Minibinder edits against a bacterial DUF5615 domain-containing protein

The binder covered a mostly helical surface of the target, a bacterial DUF5615 domain-containing protein. At its centre lay a hydrophobic patch of phenylalanine, leucine and methionine, bordered by acidic side chains and a loop containing glycine and proline.

Target sequence: MKILVDVGVSKMVEEWLARQRFDVKAVRDLNPSMADFDILALAVTEERLVITMDKDFGEMIVRSGLPHAGVLLLRLEDATSAEKVVVVQHIFASYLDVLPGHYCVYQRGRLRVRGLPGSAN

Starting binder, 63 residues: NIPDVALLTPAERAQYGRKEMVRLWDALRAEHPEELARMGPVERMQFFMRFLPYKLAEEAAAQ

The predicted pose of the binder on its target:
């Protein structure tokens, strides 16, 4: 799986993902001031799941019908970097096959996937 | 059919925020709906990148 990690997530999340067998790019390492268009264009052209905590960015992509290769929006209240790593570990262990090509929101212990019928999880 | 024009540079793209990106995407969807319907995500992004300079030049000429 190819992944693009947005600046606002956490370096610890970036490092944990890199230690797995994933192909990881971090916006922090490429250009921390990268324009939103260029973040999305990179993710789409390289077929990367975007991991972000920016609600407005994630919702803009989905509501406008912009192309994407998958978006994981983490909506976490006051999470430390270590807590963010635990959440990402859980999501990847439990829902890895769902993430590509889908808009997913993790909030309050639940992963929601846009467009899946009957999704209560 | 979008003319083959030079793509925007990263500096030129940085001038456009989320609202402008959505507006230009909506214009593409309105003007070329059948072309987009035949495309996957990668092709749609490539098409959008070619559309941007064309649409912006058209808007500048209309001022």
């Amino acid at each position: 799986m190819k992944i693009l990690v947005d600046v606002g997530v956490s370096k610890m999340v970036e490092e944990w993902l890199a230690r797995q067998r994933f192909d990881v790019k971090a916006v922090r390492d490429l250009n921390p001031s990268m324009a939103d268009f260029d973040i999305l264009a990179l993710a789409v052209t390289e077929e990367r799941l975007v991991i972000t905590m920016d609600k407005d960015f994630g919702e803009m992509i989905v509501r406008s019908g912009l192309p994407h290769a998958g978006v994981l929006l983490l909506r976490l209240e006051d999470a430390t970097s270590a807590e963010k790593v635990v959440v990402v570990q859980h999501i990847f262990a439990s829902y890895l096959d769902v993430l590509p090509g889908h808009y997913c929101v993790y909030q309050r212990g639940r992963l929601r996937v846009r467009g899946l019928p009957g999704s209560a999880n | 059919n979008i003319p083959d024009v030079a793509l925007l540079t990263p500096a030129e793209r940085a001038q456009y925020g989320r609202k402008e990106m959505v507006r230009l995407w909506d214009a593409l969807r309105a003007e070329h709906p059948e072309e987009l319907a035949r495309m996957g995500p990668v092709e749609r992004m490539q098409f959008f990148m070619r559309f941007l300079p064309y649409k912006l030049a058209e808007e500048a000429a209309a001022q």

Every structure and binding outcome described here was computed rather than measured.

Binder helices 1 and 3 formed the interface. Each mutant was made from, and compared with, the best design up to that point, called the parent sequence. Target residues are marked as such, and all others belong to the binder.

1. Against the target, R13Y was predicted to perform far worse than the parent sequence. Tyrosine at this helix 1 position still lay against target F37 but could not replace arginine's salt bridge to target D38, suggesting that the charge mattered.

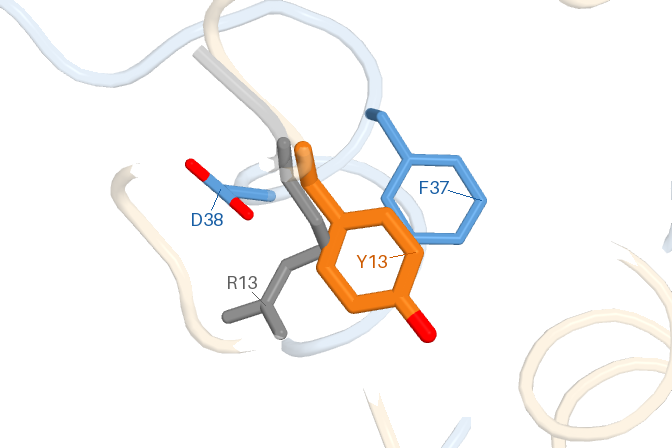
R13Y beside target F37 and D38, with the old side chain gray, the new one orange and target residues blue. These views use one predicted model apiece and draw its polar contacts as dashes; the text goes by what most predictions agree on, which may be fewer bonds.

2. With E20D+P33G+E34R+L52M, the binder was expected to bind less avidly. Positions 20, 33 and 34 made no lasting contact before or after. M52 on helix 3 met target F37 as leucine had, while R13 lost its contact with that ring. Any of the four edits could have been responsible.

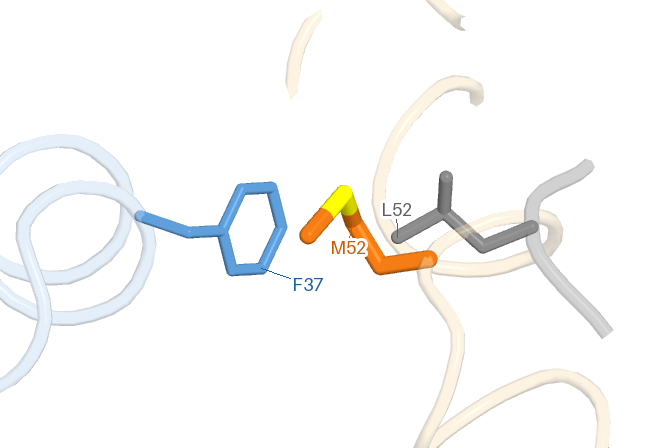
L52M beside target F37.

3. The prediction for V22L was weaker binding. Valine on helix 1 had touched target M60 and S64, whereas leucine kept only the former. M21 also lost target M60, F48 lost target L66, and W25 lost its hydrogen bond to the backbone of target G65. The longer side chain probably unsettled its neighbours.

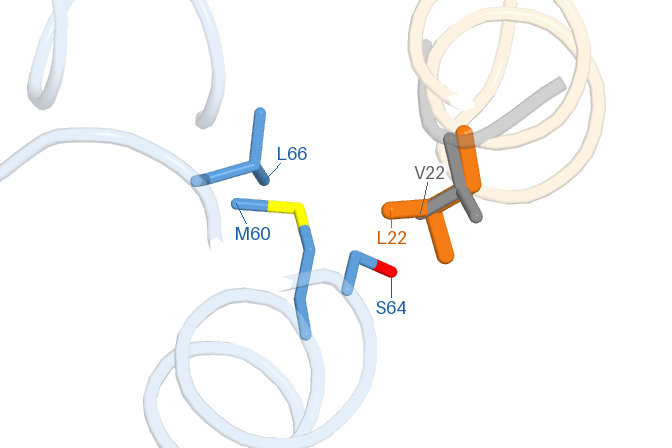
V22L with target M60, S64 and L66.

4. Against the target, V22R was modelled as performing worse than the parent sequence. Arginine traded valine's packing for a hydrogen bond to target S64. Again M21 lost target M60 and W25 lost its bond to target G65, so position 22 appeared to suit a compact side chain.

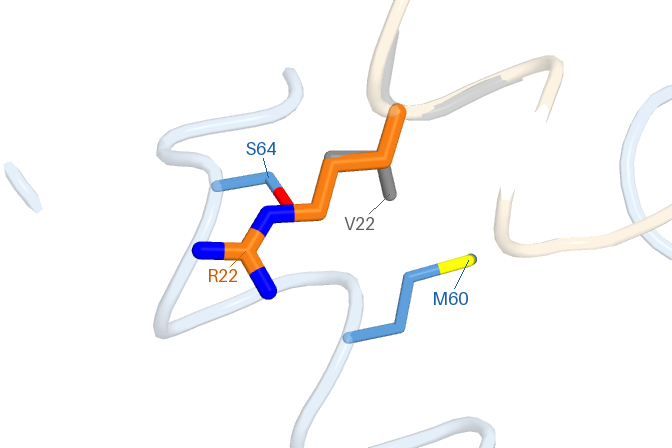
V22R with target M60 and S64.

5. With R18H+D26S+P41H+M45Y, the binder was expected to bind far less avidly, and it could not be placed reliably on the target. R18 had formed salt bridges to target D36 and D54, and M45 had nestled among target F37, L40, A41, V44 and P67. D26 and P41 had only grazed the surface. A shorter, mostly neutral histidine and a bulky tyrosine were plausible causes, though neither was tested alone.

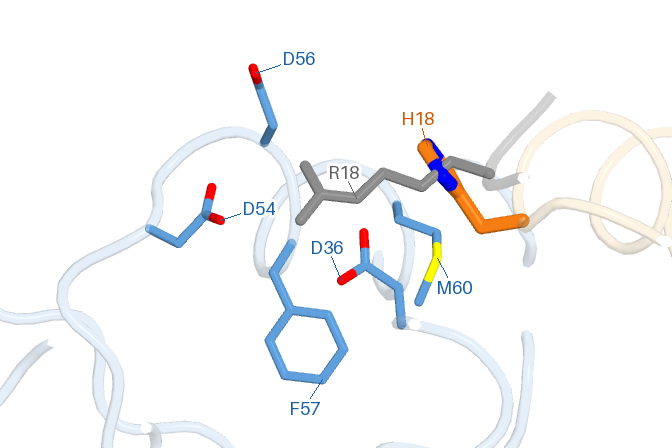
R18H with target D36, D54, D56, F57 and M60.

6. For K19R, the prediction was better binding, and this mutant became the parent sequence. Neither lysine nor arginine at this helix 1 position made steady contact, and R29 lost its hydrogen bond to the backbone of target S64. The contacts did not explain the gain.

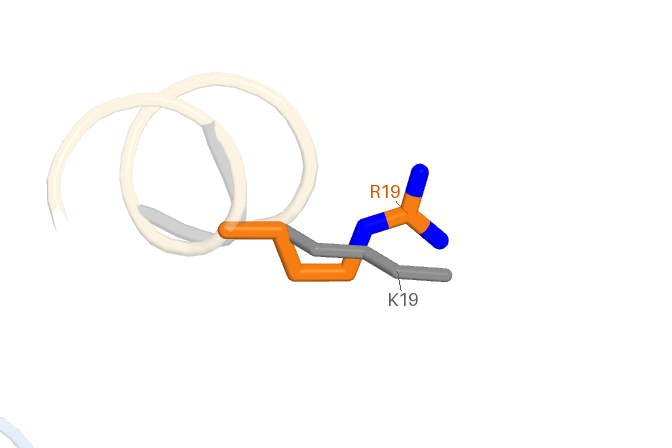
K19R, with no target residue close enough to draw.

7. Against the target, M21E+V42M+F48W+M49Y was predicted to perform far worse than the parent sequence, with no dependable binding position. M21, F48 and M49 had surrounded target F37, while V42 had rested on target E47. Placing a charge and two larger aromatics around that hydrophobic ring may have disrupted the core.

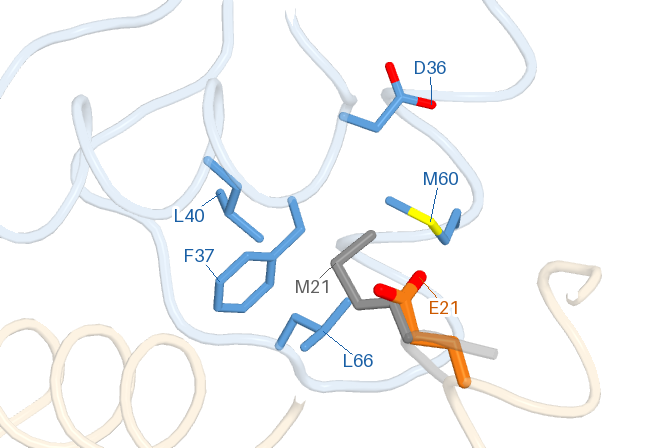
M21E laid onto the earlier design's pose, with target D36, F37, L40, M60 and L66.

8. With M21L, the binder was expected to bind less avidly. Methionine had reached from helix 1 to target D36, F37, M60 and L66. Leucine retained only target F37 and M60, although R13 gained packing against target D38. Hydrophobicity alone seemed insufficient at position 21.

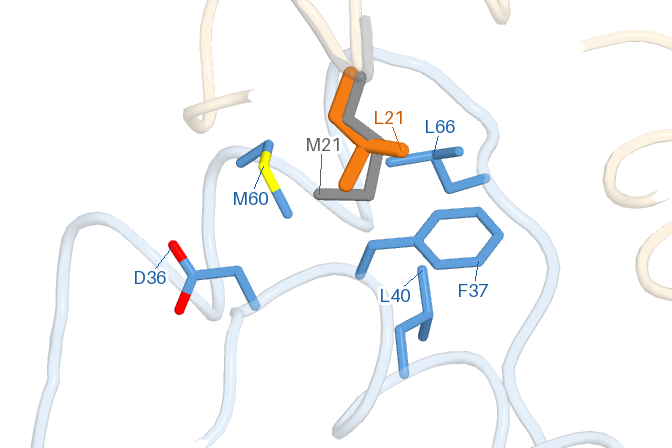
M21L with target D36, F37, L40, M60 and L66.

9. R18G+M45A+F48L+M49E came out with far weaker predicted binding and no reliable placement. Glycine removed the side chain that had paired with target D36 and D54. On helix 3, alanine and leucine shrank two partners of target F37, and glutamate put a charge on a third. Both charge pairing and hydrophobic burial probably suffered.

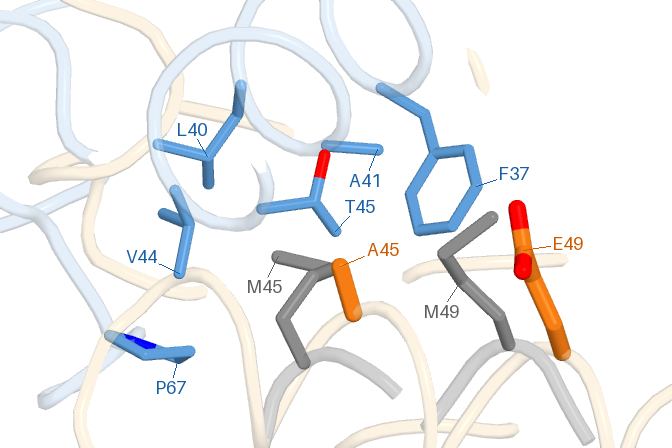
M45A and M49E laid onto the earlier design's pose, with target F37, L40, A41, V44, T45 and P67.

10. Against the target, M21L+W25Y+F47M+L52V was modelled as performing worse than the parent sequence. Y25 still lay along target G65, L66 and P67 but lacked tryptophan's hydrogen bonds to the backbone of target S64 and G65. L21 missed target L66, V52 only brushed target F37, and M45 lost that ring. Position 47 stayed out of contact. R13 gained packing on target D38 and R29 a hydrogen bond to target S64, apparently too little to compensate.

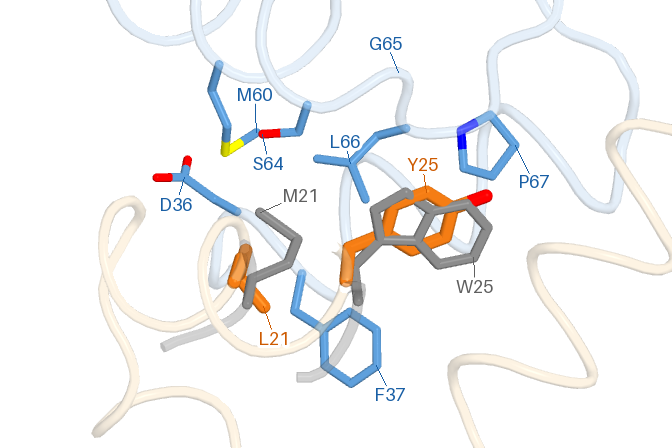
W25Y and M21L with target D36, F37, M60, S64, G65, L66 and P67.

11. With R18N+R29K+M49L+L52E, the binder was expected to bind far less avidly. N18 hydrogen-bonded to target D36, but both of arginine's salt bridges were gone. L49 kept target F37 and lost target A41, E52 left target F37, and W25 stopped packing against target G65. K29 gained a bond to the backbone of target S64. The missing salt bridges were a likely contributor, though not isolated.

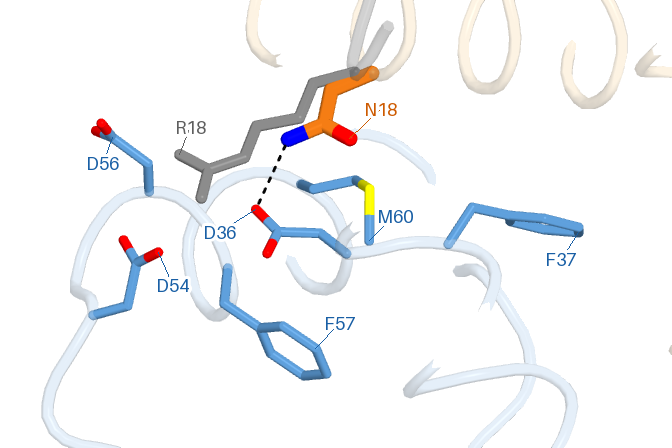
R18N with target D36, F37, D54, D56, F57 and M60.

12. The prediction for Y54R was weaker binding. This helix 3 position had no steady contact with either side chain, so the interface offered no explanation.

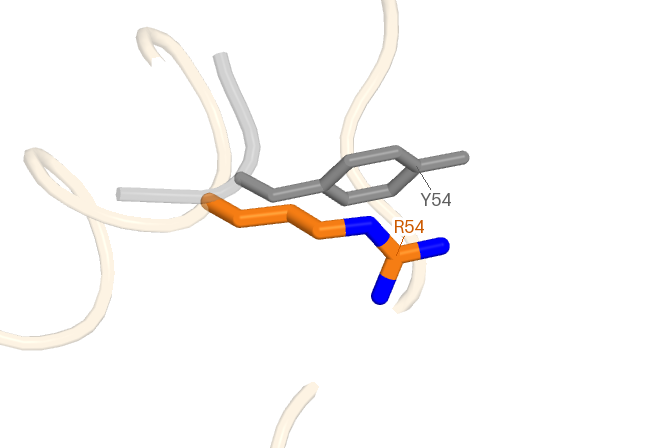
Y54R, with no target residue near enough to show.

13. Against the target, D4S+W25Y+P41Y+M45F was predicted to perform far worse than the parent sequence, and its placement was uncertain. D4 had sat in a loop without steady contact. Tryptophan's backbone hydrogen bonds were presumably lost again, and rigid rings at 41 and 45 may have crowded the surface around target V44 and P67, where flexible methionine had fitted.

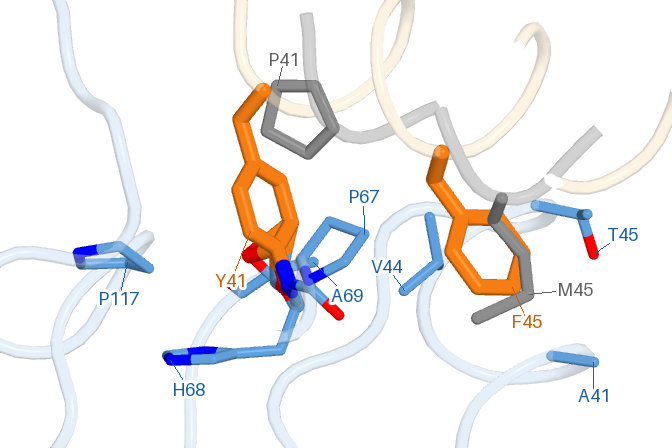
M45F and P41Y with target residues including A41, V44, T45, P67 and H68.

14. With I2P+M21I+R44K+L52V, the binder was expected to bind more avidly, and all four edits entered the parent sequence. I21 kept all of methionine's partners, K44 stayed on target P67, V52 stayed on target F37, and loop position 2 remained out of contact. M45 gained target T45, while R18 lost target D56. The core may have fitted more snugly, but no single edit could be credited.

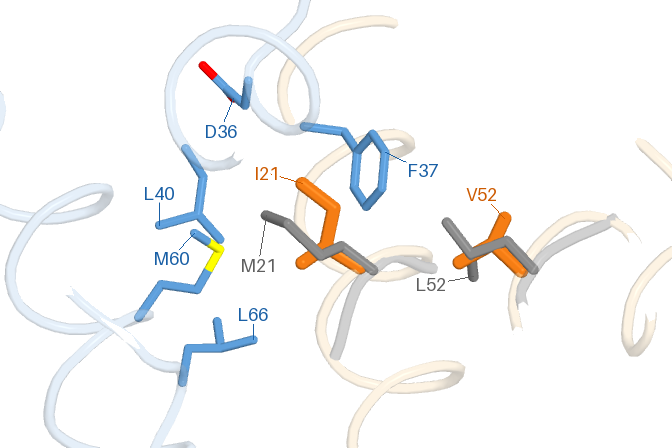
M21I and L52V with target D36, F37, L40, M60 and L66.

15. For I21L, the computed result was weaker binding. Leucine lost target D36 and L66, as in mutant 8. On helix 3, M45 lost target T45, F48 lost target L66, and M49 lost target A41. Since leucine and isoleucine are isomers, the position of the branch seemed to matter.

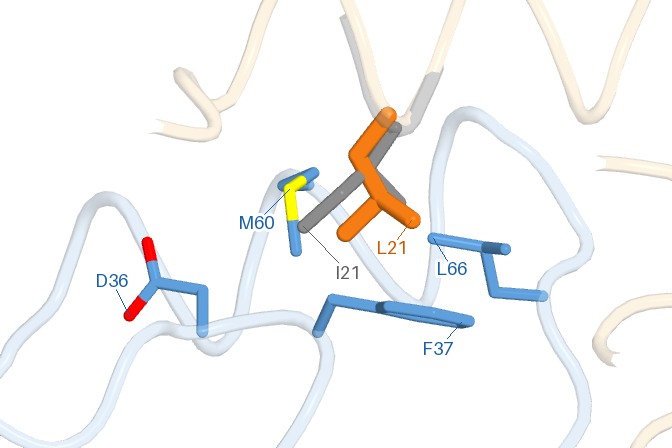
I21L with target D36, F37, M60 and L66.

16. Against the target, A14K was predicted to perform better than the parent sequence, and the edit was carried forward. Alanine on helix 1 had scarcely reached target D36, whereas lysine formed a salt bridge to target D54, also a partner of R18. A second long, positive side chain probably complemented this acidic edge.

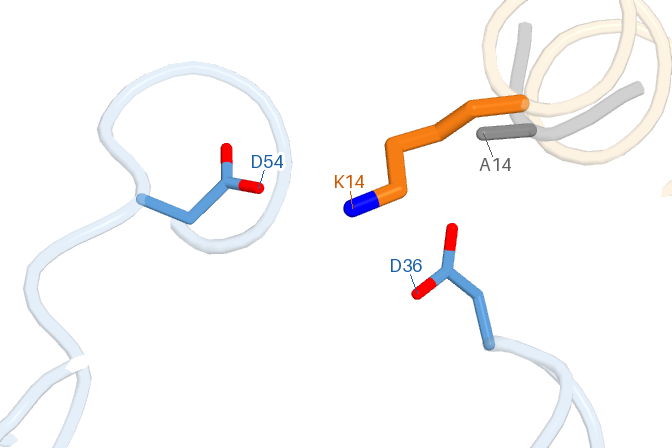
A14K with target D36 and D54.

17. With K14A+R18P+I21M+K44Q, the binder was expected to bind far less avidly. The salt bridges from positions 14 and 18 vanished, and P18 touched only target M60. M21 missed target D36 and L66, M49 lost target A41, and V52 lost target F37, while Q44 kept target P67. R13 regained target F37 and its salt bridge to target D38 without rescuing the mutant. Besides removing a charge, proline may have distorted helix 1.

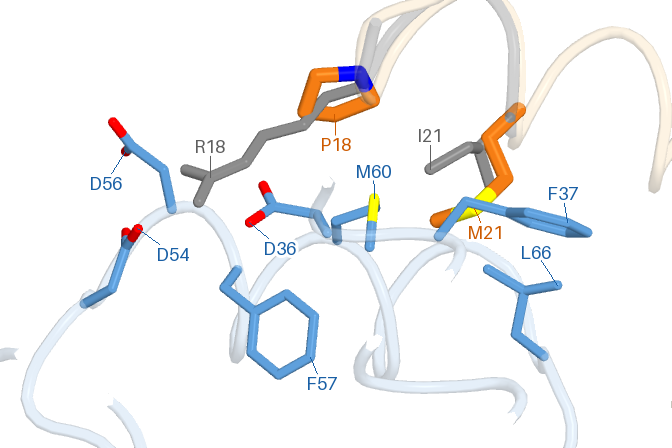
R18P and I21M with target D36, F37, D54, D56, F57, M60 and L66.

18. I21E came out with far weaker predicted binding. Glutamate still lay against target F37 and hydrogen-bonded to its backbone, but lost target D36, M60 and L66. M49 also lost target A41, and V52 lost target F37. A carboxylate was probably costly to bury in this hydrophobic patch, especially beside acidic target D36.

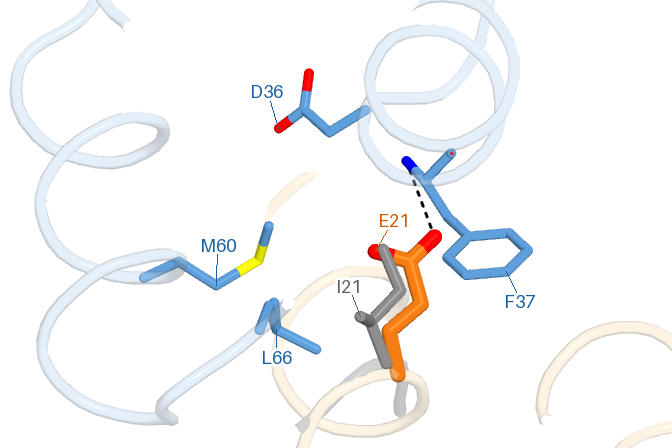
I21E with target D36, F37, M60 and L66.

The best design was mutant 16, carrying I2P+A14K+K19R+M21I+R44K+L52V relative to the start. It was predicted to bind far better than the starting binder, with a confidently modelled interface.

Final binder: NPPDVALLTPAERKQYGRREIVRLWDALRAEHPEELARMGPVEKMQFFMRFVPYKLAEEAAAQ

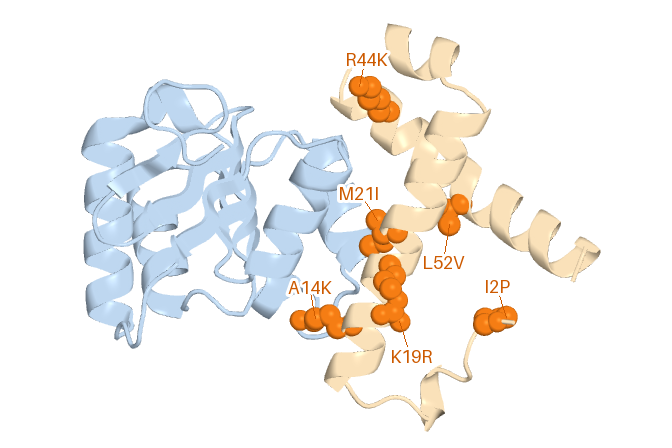
The whole final complex, with the target pale blue, the binder pale orange and side chains that differ from the start as orange spheres.

For this target, the predictions favored a close-fitting hydrophobic core with positive charge at one edge. I21, M45, F48, M49 and V52 enclosed target F37, with isoleucine at 21 also reaching target M60 and L66. K14 and R18 supplied long, basic side chains to the acidic edge at target D36 and D54. Compact valine suited position 22, and tryptophan at 25 both covered the target loop and hydrogen-bonded to the backbone of target S64 and G65. Arginine was preferred to tyrosine at 13 in the starting binder, although it was not among the final contacts.

The predictions disfavored leucine or glutamate at 21, longer side chains at 22 and, for no evident reason, arginine at 54. On the less direct evidence of combined edits, they also argued against replacing R18, W25 or M45, or placing acidic residues on the face of helix 3 that met target F37.